# Minibinder designs against a Paenibacillus larvae DUF2577 domain-containing protein

Target sequence: MLNIIKQAALGAVDTSNPVAILFGEINKTSPLEVNVDQRFTLTEDFLIVLDNERVLSVGDRIVLLRVQGGHSYVILGKVV

Starting binder sequence: DKEIEKYIKQMAKLIEKWLKSKSPKATSMVQVLAEGFLEVYDSKNYSRDEQILLMKLIVEAAEALAKKNQ

Backbone model:
């Protein structure tokens, strides 16, 4: 089972901008803006919203997945 | 750990289902989600409860992606 997941990940990792899990909070929804707890604010240009039927509201705490290279961040979902 | 094994099985099944669909746009996102899953699995920086929450969120994202490609 785990080997299938490893093959899907392609194995190559950018050591200067690796994939990372980040936590943040919704600042605005129109336009979408997220404040990452550790350092910075992300605007729509950097955000990928999955069409997973979740509604995002101001003040929601969210989990982000930084794509290799650091140019895009995927919103994975809300945390309680 | 049985709950972690549960999410490994679920993620692997979703990846297999997605590979059969062969959607080019979904391919890159499945790769990103798989990378994130392995980061959570391999990391020493998360508690067990954090690992389970993060794995659950990634599996749910992968489920949404697989559903859209059917």
């Amino acid at each position: 089972m785990l080997n299938i997941i490893k093959q899907a990940a392609l194995g190559a990792v950018d050591t200067s901008n690796p994939v990372a899990i980040l936590f943040g909070e919704i600042n605005k929804t129109s336009p979408l803006e997220v404040n990452v707890d550790q350092r910075f604010t992300l605007t729509e240009d950097f955000l990928i919203v999955l069409d997973n039927e979740r509604v995002l509201s101001v003040g929601d705490r969210i989990v982000l997945l930084r794509v290799q290279g650091g140019h895009s961040y995927v919103i994975l979902g809300k945390v309680v | 750990d049985k709950e972690i094994e549960k999410y490994i099985k679920q993620m692997a099944k979703l990846i297999e289902k997605w590979l059969k669909s062969k959607s080019p746009k979904a391919t890159s996102m499945v790769q990103v989600l798989a990378e994130g899953f392995l980061e959570v699995y391999d990391s020493k920086n998360y508690s067990r409860d954090e690992q389970i929450l993060l794995m659950k969120l990634i599996v749910e994202a992968a489920e949404a992606l697989a559903k859209k490609n059917q």

All structures here are computed, and the effect of each mutation is inferred from those predictions rather than measured.

## 1. L33D and K67H

L33D with K67H in the binder is expected to lower affinity sharply. Leu33, in helix 2, lightly touches target Leu65 and Leu76, while Lys67, in helix 3, grazes target Glu53. The variant has no reliable bound model. Burying aspartate's charge beside leucines is a plausible cause, although neither mutation is tested alone. The starting sequence remains the working design.

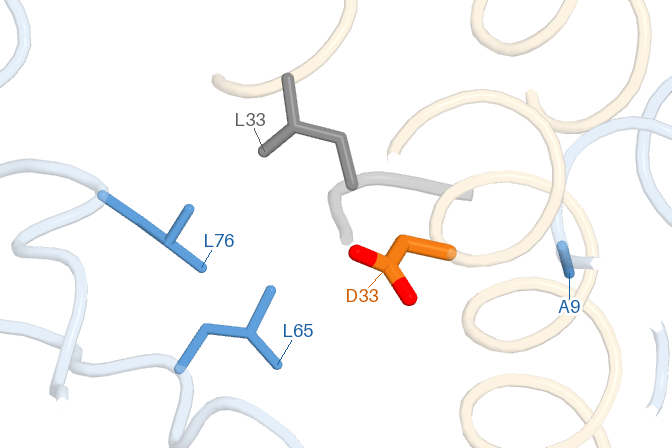
L33D near target Ala9, Leu65 and Leu76, with the variant laid onto the earlier design's pose, the old side chain gray, the new one orange and target residues blue. In every panel, a dashed line is a polar contact in that particular model; the description keeps to bonds found in a majority of the models.

## 2. A61Q

With A61Q, binding is expected to increase relative to the working design. Ala61, in helix 3, hardly reaches target Leu50 and Leu76. Glutamine rests against both and hydrogen-bonds to the Leu76 backbone, so it probably fills spare room while finding a partner for its amide. Binder Leu57 also gains contact with Leu76, though binder Lys68 loses its salt bridge to target Asp51. A61Q is carried forward.

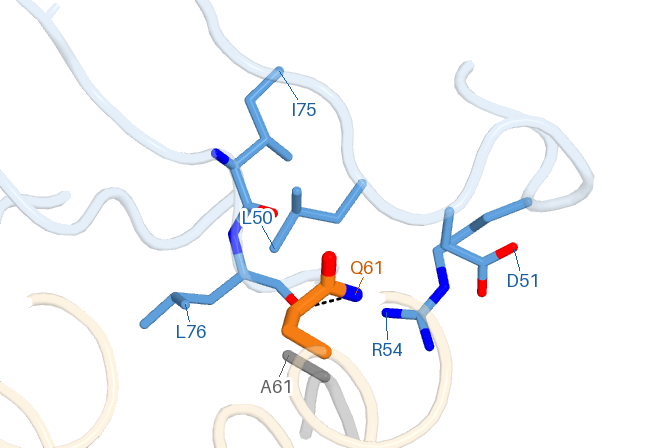
A61Q among target Leu50, Asp51, Arg54, Ile75 and Leu76.

## 3. V32N

Carrying V32N, the binder is predicted to bind far more weakly than the working design. Val32, in helix 2, sits against target Leu65 and Val67. Asparagine keeps Val67, trades Leu65 for Val19 and hydrogen-bonds to the backbone of target Gln68. Binder Met29 loses target Ile48 and Leu50, and binder Leu54 loses target Ile21. In this background, the new bond may not repay the lost hydrophobic packing. The mutation is dropped.

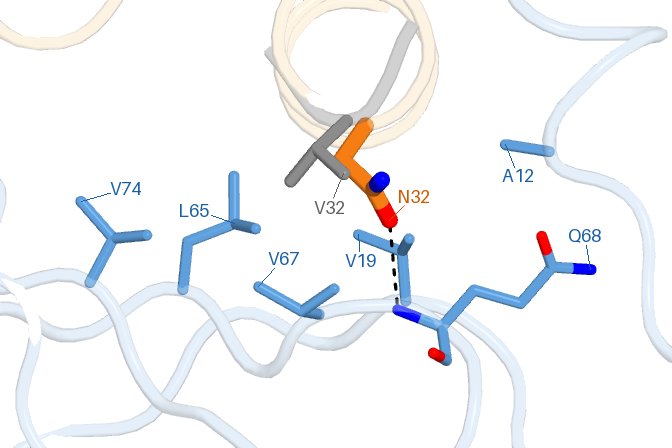
V32N beside target Val19, Leu65, Val67 and Gln68.

## 4. I8M

I8M is expected to leave affinity about the same. Ile8, in helix 1, contacts target Met1 and Leu2. Methionine holds only Leu2, and binder Ala12 loses target Ile4. Another hydrophobic side chain seems adequate here, but Ile8 stays.

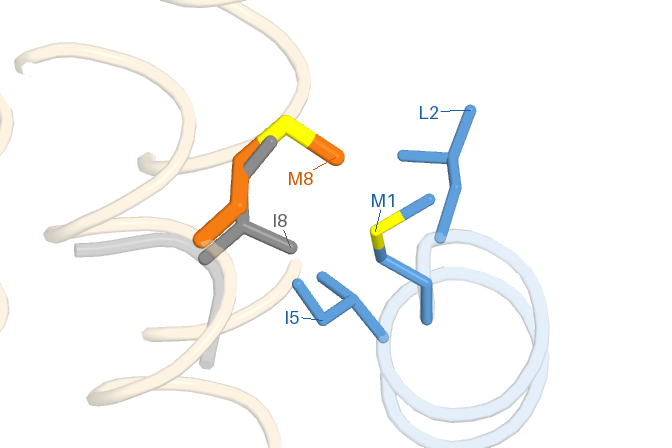
I8M next to target Met1, Leu2 and Ile5.

## 5. I15L

Once I15L is made, predicted binding stays level with the working design. Ile15, in helix 1, lies along Ile4, Ile5 and Ala8 of the target's N-terminal helix. Leucine gives up Ile4, while binder Leu19 picks up Ala8. The two isomers appear to cover this nonpolar face comparably, and the working design is unchanged.

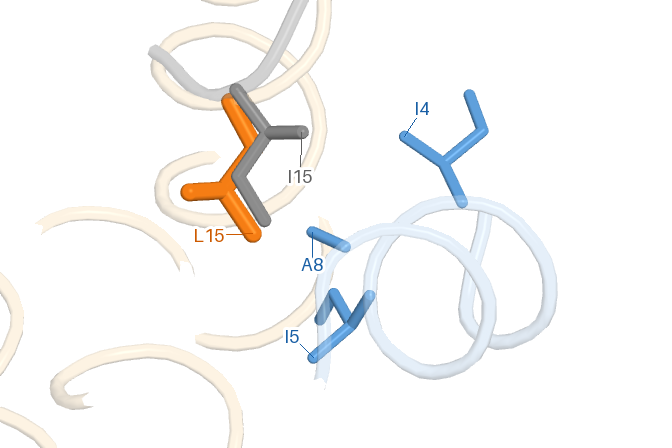
I15L against target Ile4, Ile5 and Ala8.

## 6. G36F

With G36F, the binder is severely impaired in predicted binding. Gly36, in helix 2, just brushes target Val19 and Leu65, and the phenylalanine variant cannot be docked with confidence. Glycine probably lets the helix approach so closely that there is no room for a ring, even in hydrophobic surroundings. Gly36 is retained.

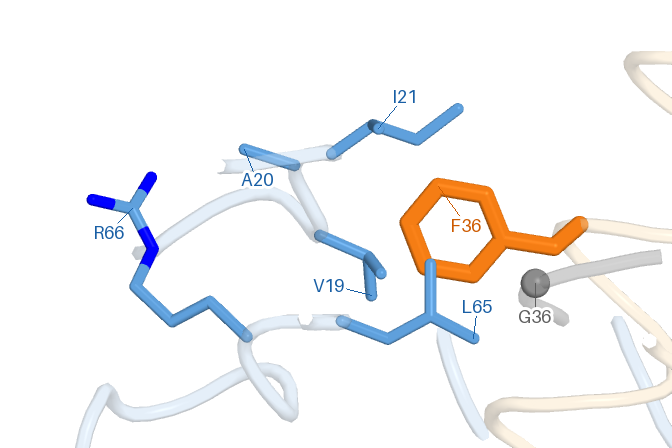
G36F near target Val19, Ala20, Ile21, Leu65 and Arg66.

## 7. E35V, E39W, E60H and A64H

Together, E35V, E39W, E60H and A64H are expected to reduce affinity greatly. In helix 2, Glu35 contacts target Val19 and Glu39 has no consistent partner. In helix 3, Glu60 forms a salt bridge with target Arg54, and Ala64 sits against target Leu50 and Asp51. No dependable complex is predicted afterwards. Crowding by the new rings could contribute, but the effects cannot be separated, and the set is discarded.

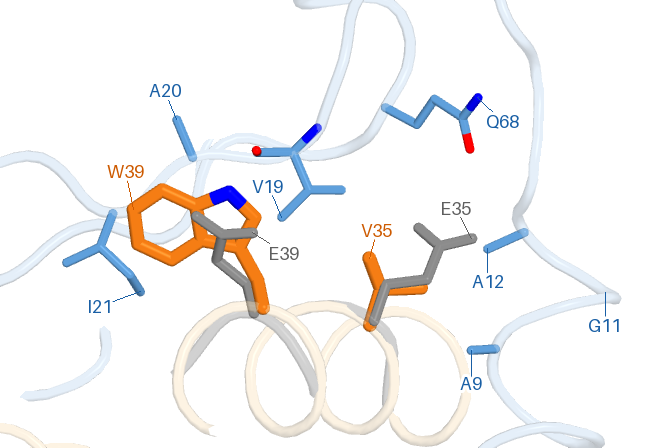
E35V and E39W near target Ala9, Val19, Ala20, Ile21 and Gln68.

## 8. N45E

For the N45E variant, binding is expected to match the working design. Position 45 lies in the loop between helices 2 and 3, and neither residue engages the target steadily, which may be why the added charge matters little. Farther away, binder Lys68 loses its contacts with target Val49 and Leu50. Asn45 stays.

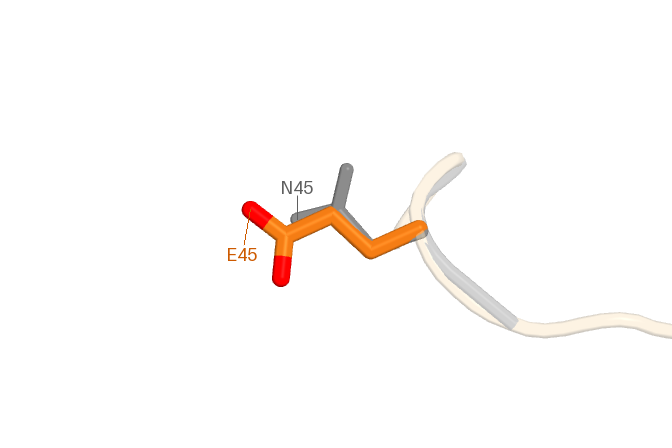
N45E, with no target residue close enough to draw.

## 9. I8L

Carrying I8L, the binder is essentially unchanged in predicted binding. Where Ile8 presses on target Met1 and Leu2, leucine only skims Leu2 and Ile5. Other contacts may compensate: binder Ala12 shifts from target Ile4 to Ile5, Leu19 reaches Ile4, and Gln31 reaches target Ala9. As with methionine, the exact shape seems unimportant, and the mutation is not adopted.

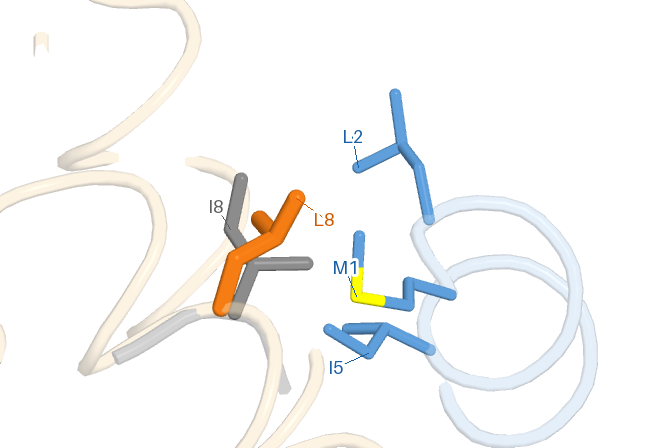
I8L next to target Met1, Leu2 and Ile5.

## 10. E35A and L53F

E35A with L53F is expected to raise affinity. In helix 2, Ala35 keeps the contact that glutamate makes with target Val19. In helix 3, Leu53 grazes target Val79, whereas phenylalanine lightly touches Val63, Lys78, Val79 and Val80. Binder Gln31 gains target Gly11, while Leu54 loses target Ile21 and Glu60 loses its salt bridge.

Removing a charge beside a valine could help, as could spreading a ring over the target's C-terminal end, but neither is isolated. Both mutations join the working design.

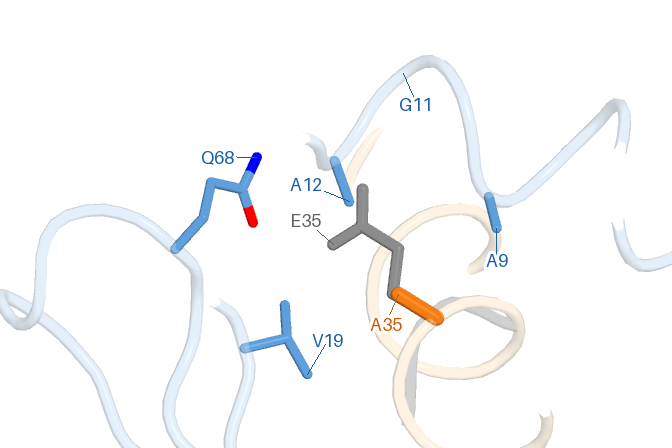
E35A among target Ala9, Gly11, Ala12, Val19 and Gln68.

## 11. L54I

With L54I, binding is expected to hold steady. Leu54, in helix 3, contacts target Val63, and isoleucine contacts Ile21 instead. Binder Ala35 and Tyr46 gain target Ala9 and Phe23, respectively. This looks like an even exchange on the target's hydrophobic strands, and Leu54 is kept.

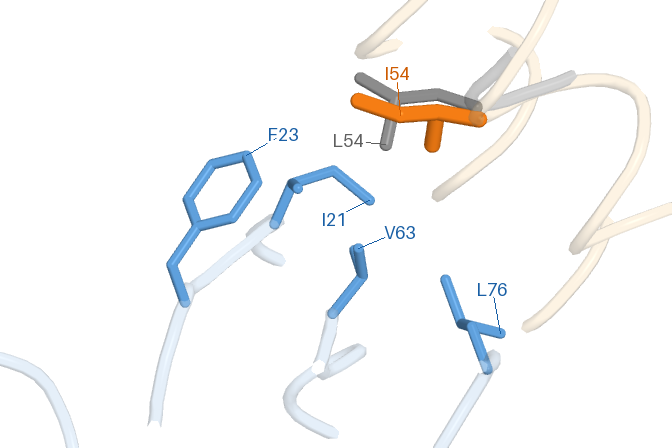
L54I facing target Ile21, Phe23, Val63 and Leu76.

## 12. F37L, L38A, Y41H and Y46L

Carrying F37L, L38A, Y41H and Y46L, the binder is modelled as much weaker than the working design. Helix 2 meets the target's N-terminal helix here, with Phe37 against Ile5, Leu38 against Ile5 and Lys6, and Tyr41 against Leu2. Binder Tyr46, in the following loop, grazes target Ile21. Every replacement is smaller, and the variant has no trustworthy bound structure. Collective loss of nonpolar surface is a likely reason. All four are dropped.

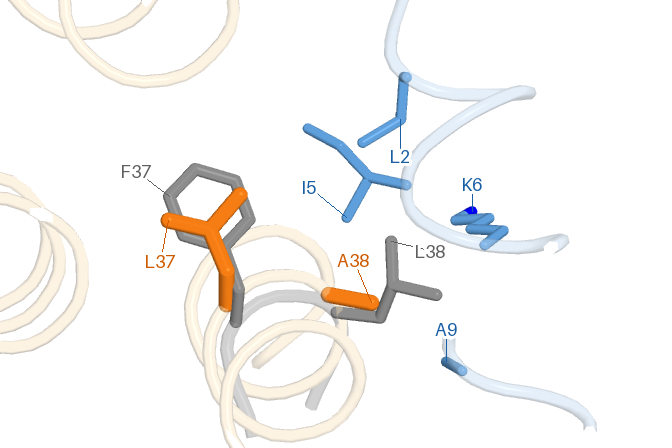
L38A and F37L beside target Leu2, Ile5, Lys6 and Ala9.

## 13. M29S and Q31Y

M29S with Q31Y is expected to cut affinity substantially. Both lie in helix 2, where Met29 reaches target Ile48, Leu50 and Val74, and Gln31 lies against target Ala8 and Gly11. The variant's placement on the target is uncertain. Serine is too short to fill methionine's hydrophobic site, and tyrosine may crowd the target helix, so either could be responsible. Neither is retained.

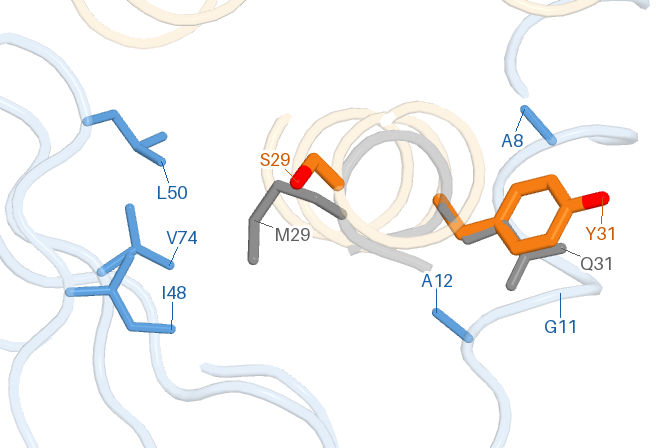
Q31Y and M29S with target Ala8, Gly11, Ala12, Ile48, Leu50 and Val74.

## 14. V32N and K68Q

Once V32N and K68Q are combined, binding is expected to stay level with the working design. Asn32 again swaps target Leu65 for Val19 and bonds to the backbone of target Gln68. At the end of helix 3, binder Lys68 hydrogen-bonds to the backbone of target Val49, and glutamine bonds to that of Leu50 instead.

Unlike in design 3, binder Met29 keeps its contacts. The cost of Asn32 thus seems to depend on context, which now includes E35A and L53F as well as K68Q. The pair is not adopted here.

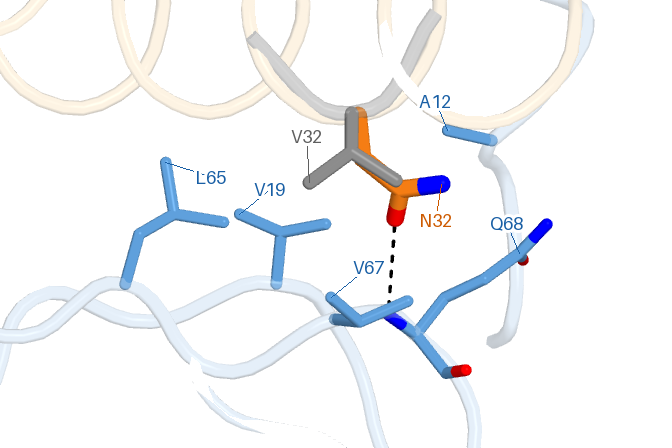
V32N near target Ala12, Val19, Leu65, Val67 and Gln68.

## 15. Q31N, F53H, A64S and K68Q

With Q31N, F53H, A64S and K68Q, the binder shows no clear change in predicted binding. Asn31 adds target Ala12 to Ala8 and Gly11. His53 replaces phenylalanine's light contacts with a hydrogen bond to the backbone of target Lys78. Ser64 keeps target Asp51 but loses Leu50, and the backbone bond from binder position 68 again moves from Val49 to Leu50. Gains and losses may cancel, and the working design stands.

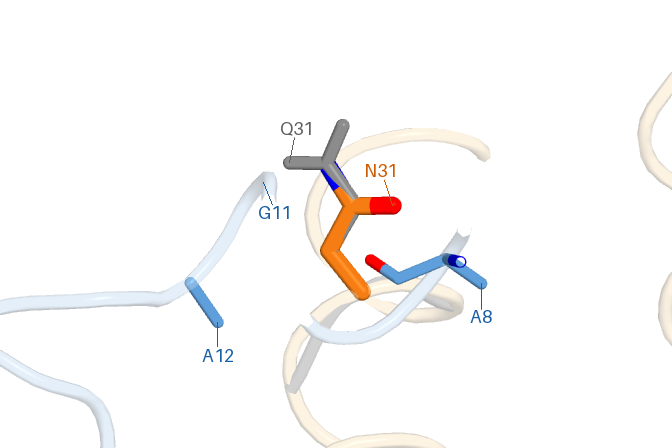
Q31N against target Ala8, Gly11 and Ala12.

## 16. D1S

D1S is expected to strengthen binding. Neither aspartate nor serine at the binder's N-terminus has a lasting contact with the target, so the contacts do not explain the result. D1S enters the working design.

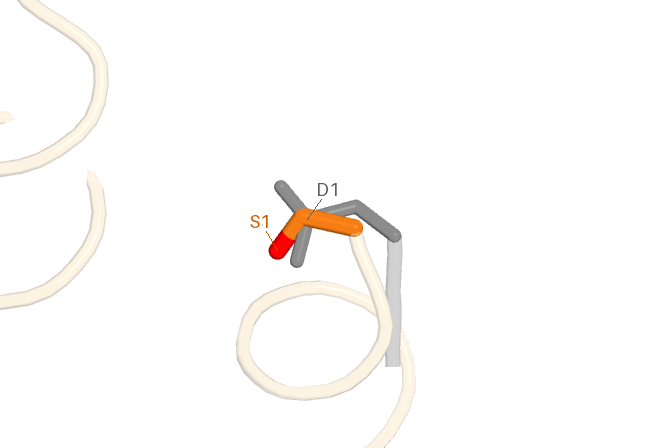
D1S, with no target residue near enough to show.

## 17. Q31I

For Q31I, predicted binding is on a par with the working design. Gln31 contacts target Ala8 and Gly11, while isoleucine contacts Gly11 and Ala12. These small residues seem to accept a medium-sized neighbor whether it is polar or not. Gln31 remains.

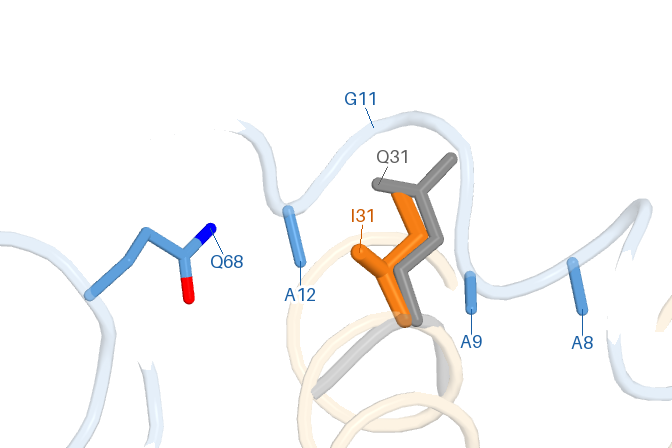
Q31I beside target Ala8, Ala9, Gly11, Ala12 and Gln68.

## 18. L33Y

Carrying L33Y, the binder is predicted to bind less well. Leu33 makes light contact with target Leu50, Leu65 and Leu76. Tyrosine settles against Leu65, but binder Met29 loses target Leu50 and Val74, and binder Ile58 loses Leu76. Binder Glu39 gains contacts with target Ala20 and Ile21, including a backbone hydrogen bond. The larger ring may displace its neighbors from the hydrophobic patch, and Leu33 is kept.

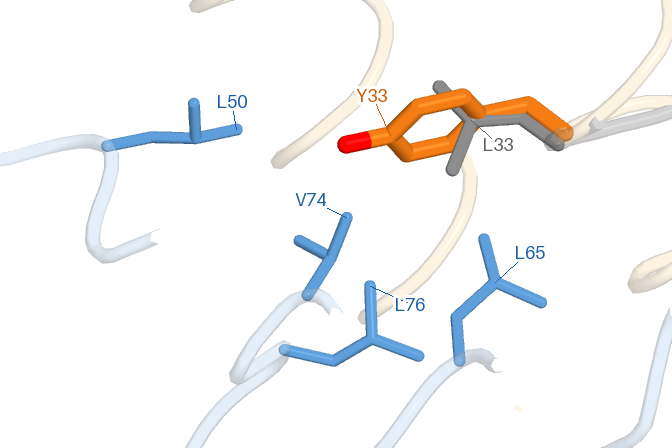
L33Y among target Leu50, Leu65, Val74 and Leu76.

## 19. K22P, V32N, E39I and K68Q

Together, K22P, V32N, E39I and K68Q are expected to raise affinity. Position 22, in the loop after helix 1, has no stable target contact before or after. Asn32 and Gln68 repeat their backbone bonds to target Gln68 and Leu50. In helix 2, Glu39 only grazes target Ile21, whereas isoleucine rests on Val19. Binder Leu65 gains target Leu50, and Leu19 replaces Ala12 against target Ile4.

Since V32N with K68Q is neutral in design 14, the gain may involve a better nonpolar match from Ile39 or a stiffer loop from Pro22, though neither is isolated. All four are carried forward.

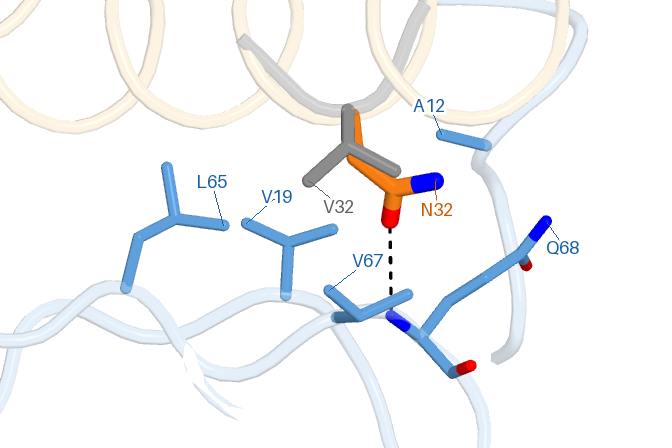
V32N with target Ala12, Val19, Leu65, Val67 and Gln68.

## The resulting design

Design 19 is the best overall, with a confidently modelled interface and much stronger predicted binding than the start. It carries D1S, K22P, V32N, E35A, E39I, L53F, A61Q and K68Q.

Final binder sequence: SKEIEKYIKQMAKLIEKWLKSPSPKATSMVQNLAAGFLIVYDSKNYSRDEQIFLMKLIVEQAEALAKQNQ

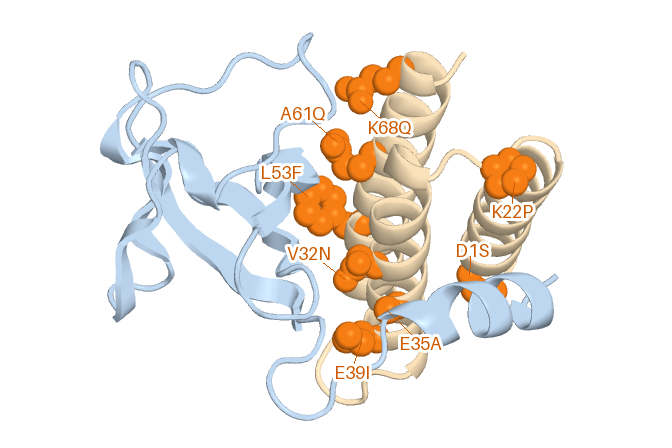
The whole final complex, with the target pale blue, the binder pale orange and side chains that differ from the start as orange spheres.

## What this target wants from a binder

The predictions favor broad hydrophobic coverage of two regions. The target's N-terminal helix is met by binder Ile8, Met11, Ala12, Ile15, Phe37, Leu38 and Tyr41. The target's strands and adjoining loops are met by binder Met29, Ile39, Val40, Phe53, Leu54, Leu57 and Ile58. Similar hydrophobic residues are tolerated at binder positions 8, 15 and 54, and medium-sized ones at 31.

Polar side chains appear to fit where they reach target backbone. Binder Gln61, which bonds to Leu76 while also packing against it, is the clearest case. Asn32 and Gln68 make backbone bonds too, but Asn32 is tolerated only in some backgrounds.

The models favor keeping glycine at binder position 36 and leucine at 33, where aromatic rings weaken predicted binding. Designs that put a charge at 33, shorten Met29 or shrink residues 37, 38 and 41 also fare badly, though each of those changes comes with other mutations.